# Supplementary Note: Substitutions in a Three-Helix Minibinder at the Tyrosine-Centred Site of Phosphopantetheine Adenylyltransferase

## The site and the starting contacts

One tyrosine on a helix of the target met more binder residues than any other side chain at this site. The target was phosphopantetheine adenylyltransferase from a Legionellales bacterium, an enzyme of coenzyme A biosynthesis, and the binder was a 71-residue minibinder. All structures were computed, and each effect on binding was likewise a calculation, derived from how a structure prediction model rated the interface; nothing was measured, and whether any design binds is unknown.

Target sequence: MMKIAIFPGTFNPLTYGHINIAQRASSLFDEVIIAIAKKENEELLLTTKERLSISEDIFSEEKNITPIIFSGLVTDLAREKSSYFIIRGVRTIIDFDYESVMADMNKKLYPEIETVFLMPDEKFKNISSSLVREIAMLGGDISSFVPPSVKLALERKL

Starting binder sequence: DDYDDDLLDEFMENLPALAKYRMKNEGMSPEEVMEEISDFAVRFGRALADSGRDEGAEALLKFMDRFMSSL

Folding the sequences together gives this model.
């Protein structure tokens, strides 16, 4: 049976931390779906199409990593894809507190689901999308946190 | 500040979906669902408070007021 994992998020922007988690997951599962949440919030720096396009470019050499757009519940997407696995990145104990509540809720919605927590490599543990956005808004250099394509996309918005 | 904005938004999107699923598919009463959802909200709000995320905790409270009123 093919093991398909869902890695959901907004990815606003996609960071080296996210990329590291996706690559780790791709070594554990037959397929990893990067499930980009469709958000119509005007406060988002990058549109859903931009986030998808960036992800497609970054993972173009990773045959078993597939970005898609989704809306609604991650557990509904998992059912649609015949997946039993949700991937979440955990960088801190604070992340785990929030994520454990979410995992419990998802289990109520889809009792066969398992949430798999992966920790990024040490050098990526302090990278978050919110930190990247904050540094970028202040005119700081984000090149150590995100790939060049993400940096260019953010610079065009700022 | 390592808090990811996505988690609170995802939590607030999941609560109505959970309520609908539990009532429709498992026959839970609105009162039973309100109790379950309140338990999740308390746990998430505690995580926000423990991390110093007062703005997030306030947003969650406002959402819960609206959502519970709609049940």
């Amino acid at each position: 049976m093919m093991k398909i994992a869902i890695f959901p998020g907004t990815f606003n922007p996609l960071t080296y931390g996210h990329i590291n988690i996706a690559q780790r997951a791709s070594s554990l599962f037959d397929e990893v779906i990067i499930a980009i949440a469709k958000k119509e919030n005007e406060e988002l720096l990058l549109t859903t199409k931009e986030r998808l396009s960036i992800s497609e470019d970054i993972f173009s050499e990773e045959k078993n990593i597939t970005p898609i757009i989704f809306s609604g519940l991650v557990t509904d997407l998992a059912r649609e894809k015949s997946s039993y696995f949700i991937i979440r990145g955990v960088r801190t104990i604070i992340d785990f507190d929030y994520e454990s509540v979410m995992a419990d809720m998802n289990k109520k919605l889809y009792p066969e689901i398992e949430t798999v927590f992966l920790m990024p490599d040490e050098k990526f543990k302090n990278i978050s999308s919110s930190l990247v956005r904050e540094i970028a808004m202040l005119g700081g250099d984000i090149s150590s946190f995100v790939p060049p394509s993400v940096k260019l996309a953010l610079e065009r918005k700022l | 500040d390592d808090y990811d904005d996505d988690l609170l938004d995802e939590f607030m999107e999941n609560l109505p979906a959970l309520a609908k699923y539990r009532m429709k598919n498992e026959g839970m009463s609105p009162e039973e669902v309100m109790e379950e959802i309140s338990d999740f909200a308390v746990r998430f709000g505690r995580a926000l408070a423990d991390s110093g995320r007062d703005e997030g905790a306030e947003a969650l409270l406002k959402f819960m007021d609206r959502f519970m009123s709609s049940l």

The tyrosine was the target's Tyr98. In the starting model it was contacted by Tyr3 and Leu7 on binder helix 1 and by Phe44, Ala47, Leu48 and Ser51 on helix 2. Further along the same target helix, Val101, Met102, Met105 and Leu109 formed a greasy strip, flanked by the charged Asp104 and Lys108. Basic target residues (Lys39, Arg88, Arg133) faced acidic residues of binder helix 1.

Each mutant was compared with the working design, the best found so far, and replaced it only if its predicted binding was better.

## The Arg133 edge and the Tyr98 face

The first mutant combined Asp5 to Thr and Tyr21 to Phe on helix 1 with Phe44 to Met on helix 2. Asp5 had formed a salt bridge with the target's Arg133, Tyr21 had packed against Leu109, and Phe44 had covered Tyr98 and Val101. Computed binding went down. Phe21 and Met44 kept their predecessors' contacts, but Thr5 had no steady partner, so the lost charge pair may have contributed.

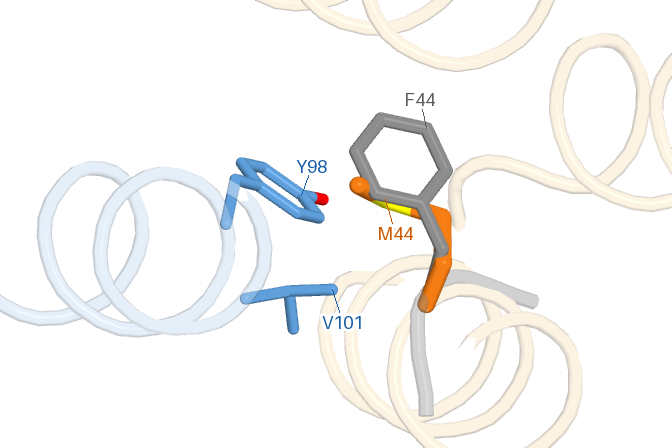
Phe44 to Met beside the target's Tyr98 and Val101, with the old side chain in gray, the new one in orange and target residues in blue. Dashes in these pictures mark polar contacts in a single prediction; the discussion ignores those that don't recur across predictions.

The second mutant carried Asp2 to Glu, near the start of helix 1, and Arg53 to Tyr, in a loop. Asp2 had lightly touched the target's Arg91 and Ser128, and Arg53 had grazed Tyr98. The predicted effect was close to neutral, and the working design stood. Glu2 gained hydrogen bonds to Ser129 and Ser130 and a salt bridge with Arg133, while Tyr53 still only grazed Tyr98. Why these added contacts brought no predicted gain is unclear.

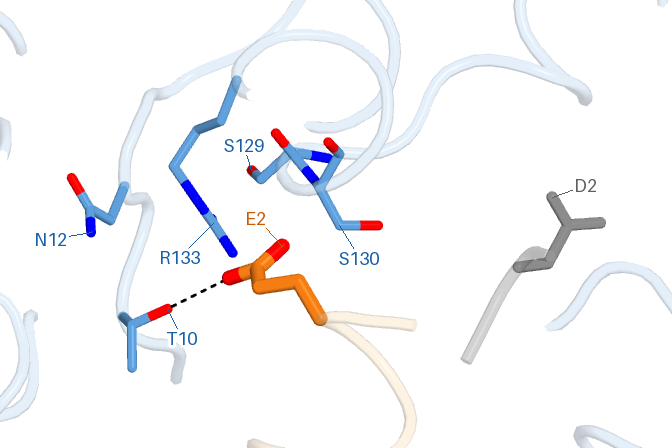
Asp2 to Glu near the target's Thr10, Asn12, Ser129, Ser130 and Arg133.

In the third, Phe11 to Tyr and Asn14 to Thr on helix 1 joined Ala47 to Phe on helix 2. Phe11 had packed on the target's Val101, Met102 and Met105, Asn14 had hydrogen-bonded to Asn106, and Ala47 had rested on Tyr98. By the model, this mutant was less likely to bind. Tyr11 kept its contacts and Thr14 moved onto Met102 and Met105. Phe47 spread over Ile94, Asp97 and Tyr98, but Leu48 and Ser51 lost contacts with Tyr98, perhaps because the larger ring crowded them.

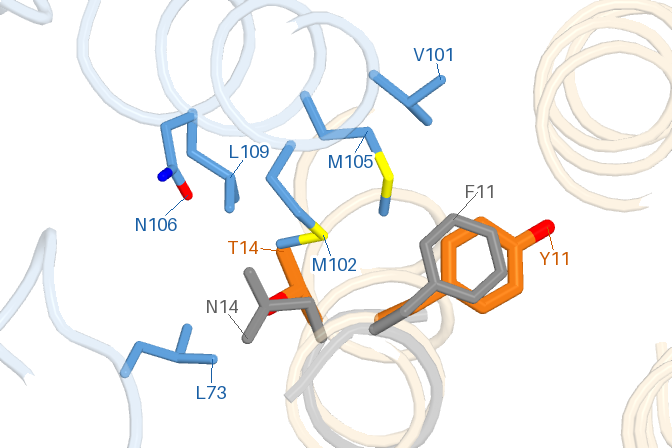
Phe11 to Tyr and Asn14 to Thr around the target's Val101, Met102, Met105 and Asn106.

## Glu99 and the surroundings of Tyr98

Leu7 to Lys on helix 1 was then paired with Ala47 to Val on helix 2. Leu7 had packed on the target's Tyr98 and Glu99, and Ala47 on Tyr98. Computed binding went up, and both substitutions were carried forward. Lys7 kept those contacts and added a salt bridge with Glu99, despite lying near the like-charged Arg88; Val47 reached Asp97 as well as Tyr98. Charge pairing with Glu99 was one plausible contributor.

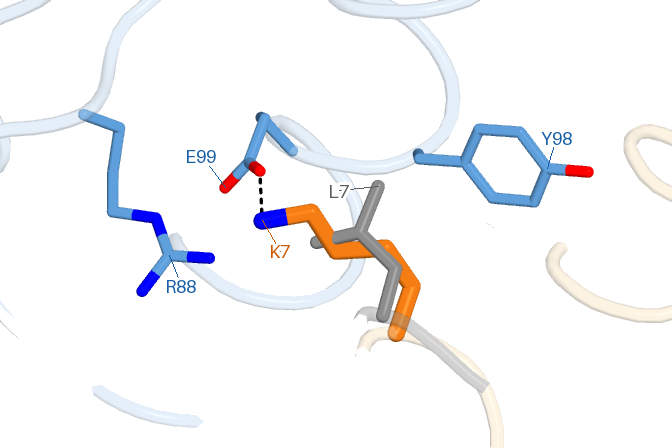
Leu7 to Lys beside the target's Arg88, Tyr98 and Glu99.

The next mutant brought together Glu13 to Arg on helix 1, Ser51 to Ala on helix 2 and Arg53 to Glu in the loop. Glu13 had lightly touched the target's Lys39, Ser51 had packed on Ile94 and hydrogen-bonded to Tyr98, and Arg53 had grazed Tyr98. The predicted effect was positive, and all three substitutions entered the working design. Yet Arg13 had no steady contact, Ala51 touched its former partners only lightly, and Glu53 did no more than Arg53. Asp6 gained a salt bridge with Lys39, but the contacts did not clearly explain the improvement.

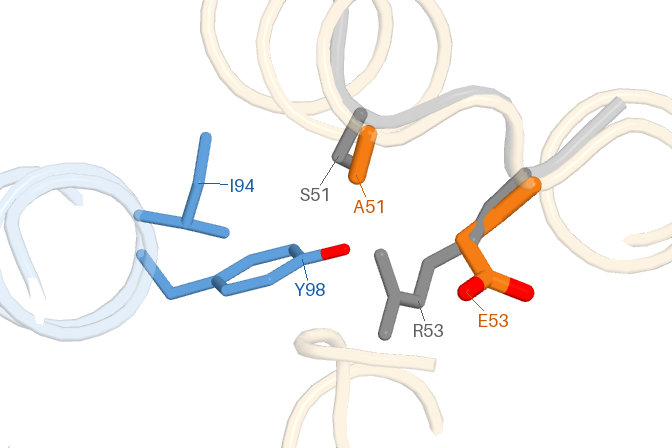
Ser51 to Ala and Arg53 to Glu near the target's Ile94 and Tyr98.

## The Met105–Leu109 strip

Two helix 1 positions changed next: Leu15 to Phe, where Leu had packed on the target's Met105, and Tyr21 to Met, where Tyr had packed on Leu109. Predicted binding was roughly unchanged, so neither was kept. Both new side chains held the same partners, consistent with one nonpolar surface standing in for another. Elsewhere, Glu10 lost its salt bridge with Arg88 and Asn14 gained a hydrogen bond to Asn106.

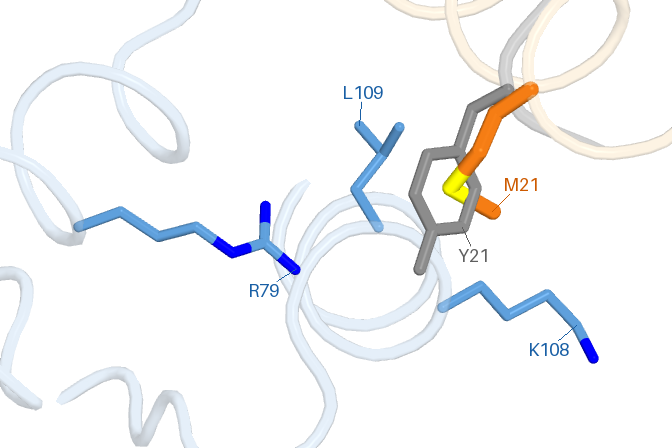
Tyr21 to Met near the target's Arg79, Lys108 and Leu109.

Phe11 to Trp and Ala17 to Phe enlarged two more helix 1 side chains. Phe11 had packed on the target's Val101, Met102 and Met105, and Ala17 on Leu73. The mutant was predicted to bind far less well. Trp11 lost Val101, and although Phe17 added Gly72, Leu15 came away from Met105 and Glu36 lost its salt bridge with Lys108. The extra bulk probably disturbed close packing.

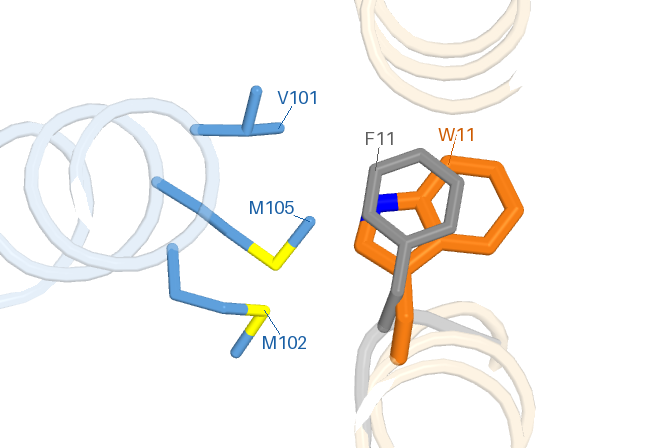
Phe11 to Trp against the target's Val101, Met102 and Met105.

The following mutant combined Leu18 to Trp on helix 1 with Phe67 to Tyr on helix 3. Leu18 had packed on the target's Leu109; Phe67 had no steady target contact. The pair was predicted to boost binding, and both changes were carried forward. Trp18 packed on Met105, Lys108 and Leu109, and its side chain hydrogen-bonded to the backbone of Met105. The pose shifted, and Asp6 exchanged Thr10 and Lys39 for a salt bridge with Arg133. Tyr67 still touched nothing on the target, so the broader, partly polar Trp was the likelier contributor.

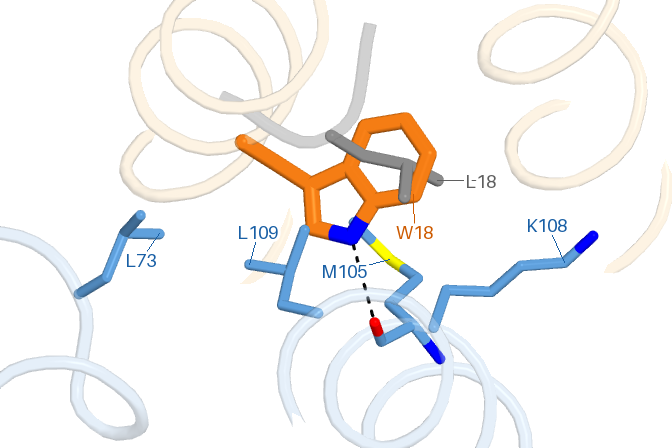
Leu18 to Trp among the target's Leu73, Met105, Lys108 and Leu109.

On helix 2, Phe40 to Trp accompanied Arg43 to Val. Phe40 had packed on the target's Val101, Asp104 and Met105; Arg43 had packed on Val101 and formed a salt bridge with Asp104. The predicted effect was negative. Trp40 lost Val101, and Val43 kept Val101 but, being uncharged, could not pair with Asp104, a likely part of the cost.

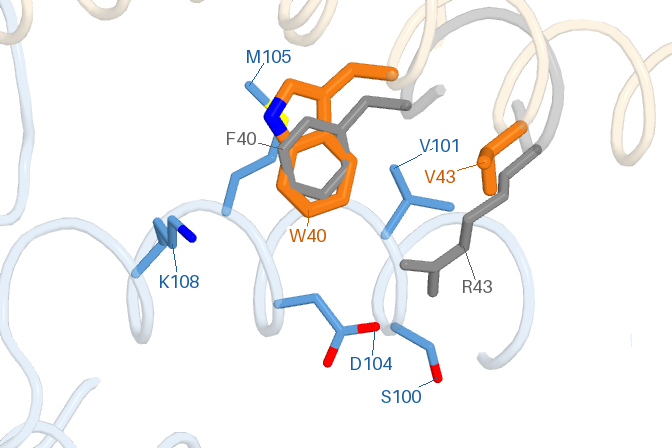
Phe40 to Trp and Arg43 to Val near the target's Val101, Asp104, Met105 and Lys108.

## Tyr98 between the two helices

Lys7 to Met on helix 1 was tested with Met68 to Ala on helix 3. Lys7 had packed on the target's Tyr98 and paired with Glu99, while Met68 had no steady target contact. Computed binding barely moved, and the working design was retained. Met7 packed on Ile94, Asp95 and Tyr98; this added nonpolar contact may have offset the lost charge pair. Ala68 remained without a partner.

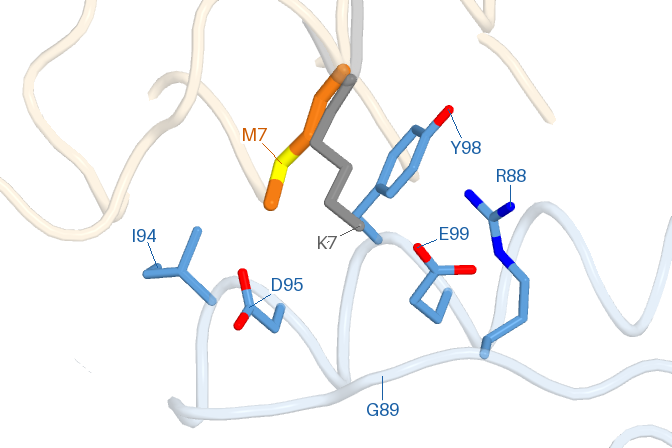
Lys7 to Met near the target's Ile94, Asp95, Tyr98 and Glu99.

Asp2 to Glu was next joined to Trp18 to Leu, both on helix 1. Asp2 had made a backbone hydrogen bond to the target's Ser130, and Trp18 had covered Met105, Lys108 and Leu109 while bonding to the Met105 backbone. By the model, the mutant was less likely to bind. Glu2 only brushed Arg91 and Ser128. Leu18 kept Met105 and Leu109 but not Lys108, and as a nonpolar side chain it could not replace the hydrogen bond.

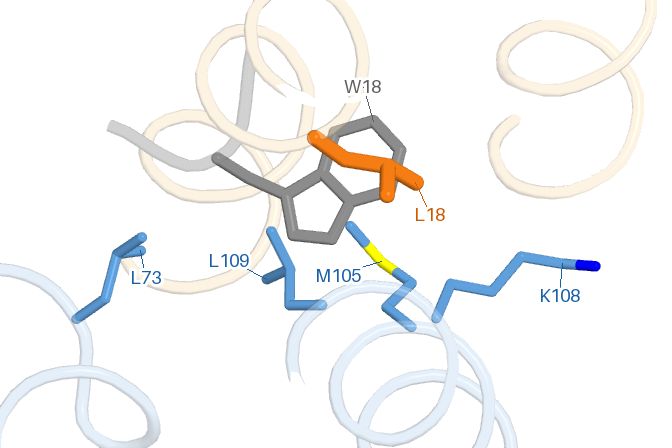
Trp18 to Leu near the target's Met105, Lys108 and Leu109.

Leu48 to Phe on helix 2, where Leu had packed on the target's Tyr98, was combined with the contact-free Met68 to Ala on helix 3. Computed binding fell sharply. Phe48 still packed on Tyr98, so the contacts did not explain the drop; a poor fit for the larger ring was possible.

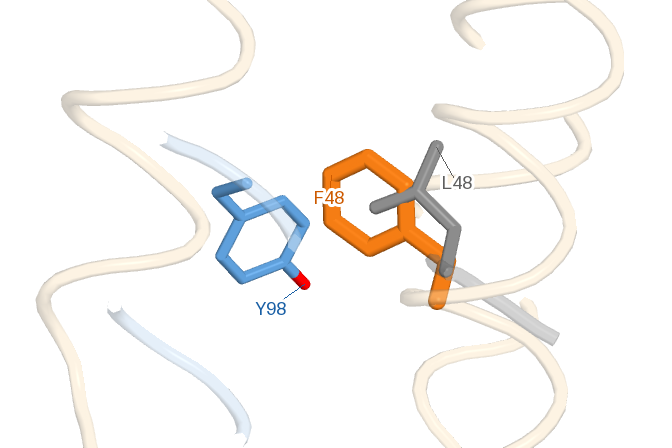
Leu48 to Phe against the target's Tyr98.

Leu48 to Phe then returned alongside Asp2 to Glu and Trp18 to Leu. The three original residues had met the target's Tyr98, the Ser130 backbone, and the Met105–Leu109 strip, respectively. A large predicted loss followed, deeper than for the same Asp2 and Trp18 changes alone, which pointed to Phe48 as an added burden. Phe48 again kept Tyr98, Glu2 had no steady contact, and Leu18 lost both Lys108 and the hydrogen bond.

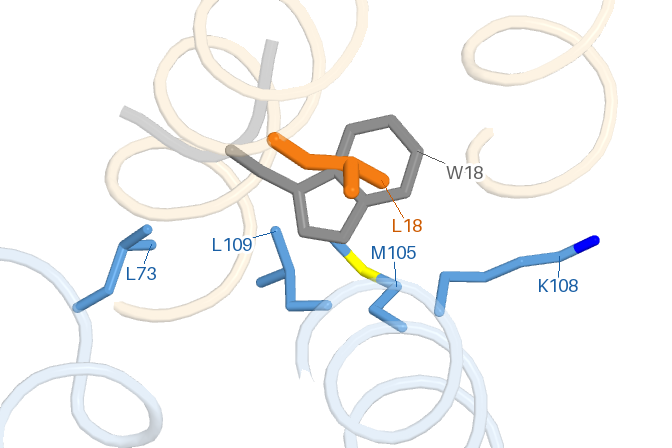
Trp18 to Leu, from the triple mutant with Leu48 to Phe, near the target's Met105, Lys108 and Leu109.

## Helix 1 from Ser130 to Arg79

Three helix 1 substitutions came next: Asp2 to Glu, Leu15 to Phe and Pro16 to Leu. Asp2 had bonded through its backbone to the target's Ser130, Leu15 had lightly touched Met105, and Pro16 had touched nothing steadily. The mutant was predicted to bind much more weakly. Glu2 merely brushed Ser130, and Phe15 and Leu16 had no steady contact. Trp18 also lost its hydrogen bond, and Glu10 and Phe11 left Met102; a disturbed helix 1 was plausible, but its source could not be isolated.

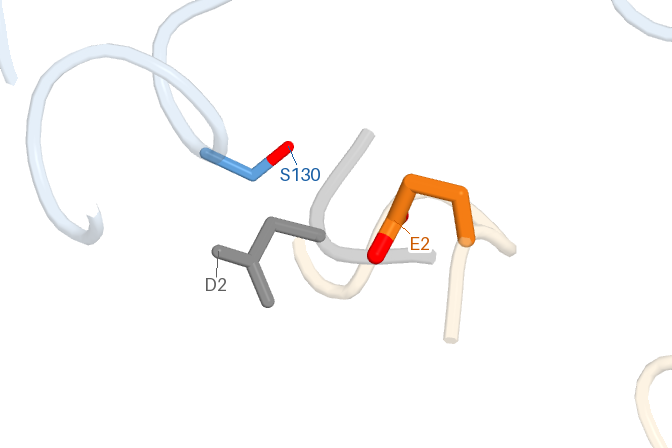
Asp2 to Glu near the target's Ser130.

Asp2 to Glu and Trp18 to Leu were then combined with Asn25 to Gln, also on helix 1. Asp2 and Trp18 had made the contacts already described with the target's Ser130 and the Met105–Leu109 strip; Asn25 had made none. Computed binding declined. Leu18 this time retained Met105, Lys108 and Leu109 but not the hydrogen bond, suggesting that Trp's polar contact mattered beyond its packing. Glu2 and Gln25 lacked steady contacts.

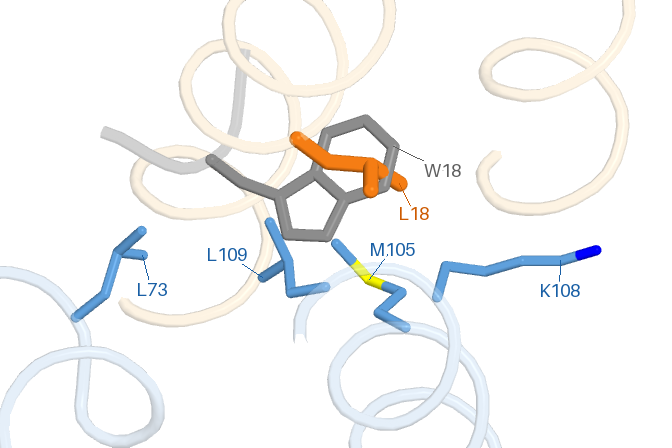
Trp18 to Leu, tested with Asn25 to Gln, near the target's Met105, Lys108 and Leu109.

Another mutant held Asp2 to Glu, Tyr21 to Met and, on helix 2, Ile37 to Leu. Asp2 had bonded to the target's Ser130; Tyr21 now packed on Leu73 and Leu109 and hydrogen-bonded to Arg79; Ile37 had no steady contact. The predicted effect was strongly negative. Met21 kept both leucines but, lacking a hydroxyl, lost Arg79, a likely contributor. Glu2 and Leu37 had no steady partners.

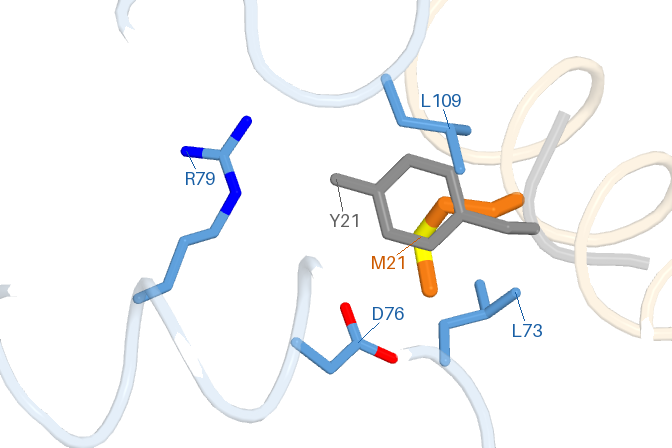
Tyr21 to Met near the target's Leu73, Arg79 and Leu109.

## The aromatic pair and the acidic edge

Asp4 to Glu and Phe11 to Leu on helix 1 were combined with Phe40 to Tyr on helix 2. Asp4 had packed on the target's Tyr98, Phe11 on Val101, Met102 and Met105, and Phe40 on Val101, Asp104 and Met105. This mutant was predicted to diminish binding. Glu4 kept Tyr98, Leu11 retained only Met102, and Tyr40 lost Asp104. The smaller, non-aromatic Leu11 probably covered the strip less well.

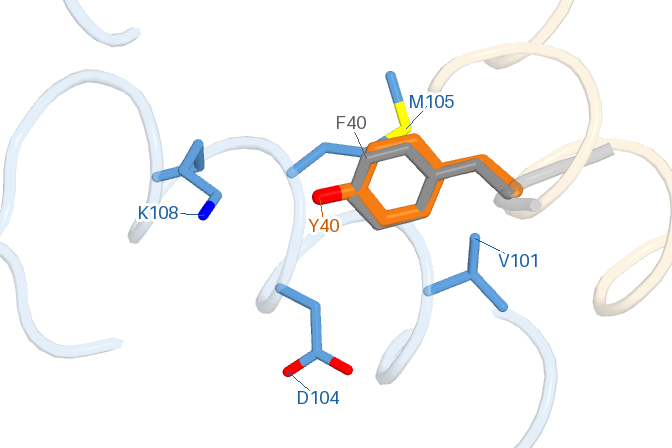
Phe40 to Tyr near the target's Val101, Asp104 and Met105.

Asp6 to Glu and Tyr21 to Met on helix 1 were joined by Glu55 to Gly on helix 3. Asp6 had paired with the target's Arg133, Tyr21 had met Leu73, Leu109 and Arg79, and Glu55 had touched nothing steadily. The model gave a much lower likelihood of binding. Glu6 kept its salt bridge, but Met21 held only Leu109; losing the hydroxyl's bond to Arg79 was again a plausible cost. Gly55 made no contact.

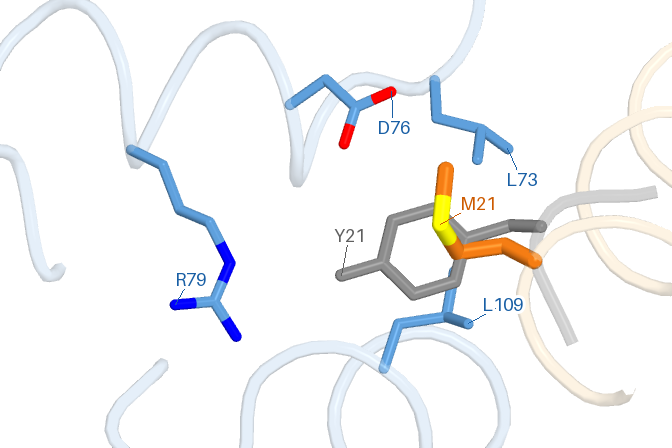
Tyr21 to Met, tested with Asp6 to Glu, near the target's Leu73, Arg79 and Leu109.

The last mutant comprised Asp6 to Glu and Trp18 to Leu on helix 1 and Glu53 to Gln in the loop. Asp6 had paired with the target's Arg133, Trp18 had covered the Met105–Leu109 strip, and Glu53 had grazed Tyr98. Computed binding went down. Glu6 exchanged Arg133 for a hydrogen bond to Thr10, and Gln53 still grazed Tyr98. Leu18 lost Lys108 and the hydrogen bond to the Met105 backbone, the recurring loss whenever Trp18 became Leu.

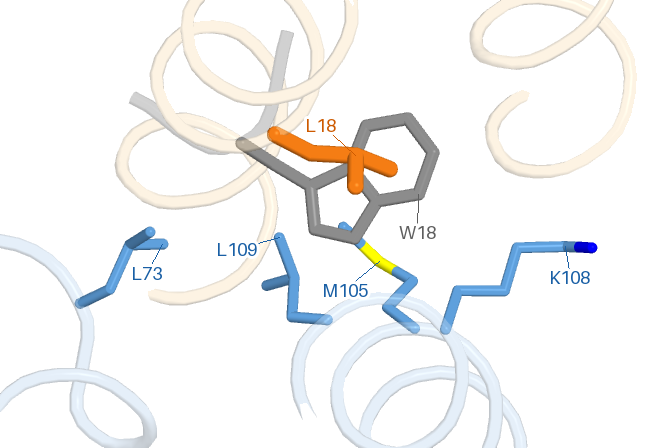
Trp18 to Leu, tested with Asp6 to Glu, near the target's Met105, Lys108 and Leu109.

## The final design

The best design carried Lys7, Arg13, Trp18, Val47, Ala51, Glu53 and Tyr67, and its predicted binding was far better than that of the starting design.

Final binder sequence: DDYDDDKLDEFMRNLPAWAKYRMKNEGMSPEEVMEEISDFAVRFGRVLADAGEDEGAEALLKFMDRYMSSL

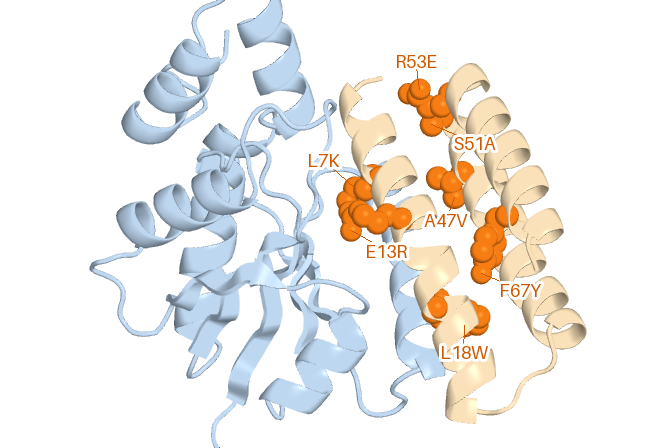
The complete final complex, with the target in pale blue, the binder in pale orange and the side chains that differ from the start as orange spheres.

## What this target wants from a binder

The predictions favored Trp at position 18, a large side chain that both covered the target's Met105–Leu109 strip and hydrogen-bonded to the Met105 backbone. Every mutant returning it to Leu scored worse, though always with other changes. With Trp18 in place, Tyr21 was also favored, its hydroxyl reaching Arg79; before then, Met had been tolerated there.

Phe was favored at positions 11 and 40, against Val101 and Met105. Tyr and Trp at either position, and Leu at 11, appeared only in mutants predicted to be worse. Around Tyr98, the predictions favored Leu48 and a modest Val47, and cautioned against Phe at either position. Position 7 accepted Lys, paired with Glu99, or Met, packed on Tyr98.

Charge should complement the target: acidic residues toward Arg133, Arg88 and Lys39, and Arg43 toward Asp104. At positions 2 and 6, Asp was the safer choice, although Glu was never tested alone. The benefit of Arg13, Ala51 and Glu53 was predicted only for the trio and remained unexplained by contacts.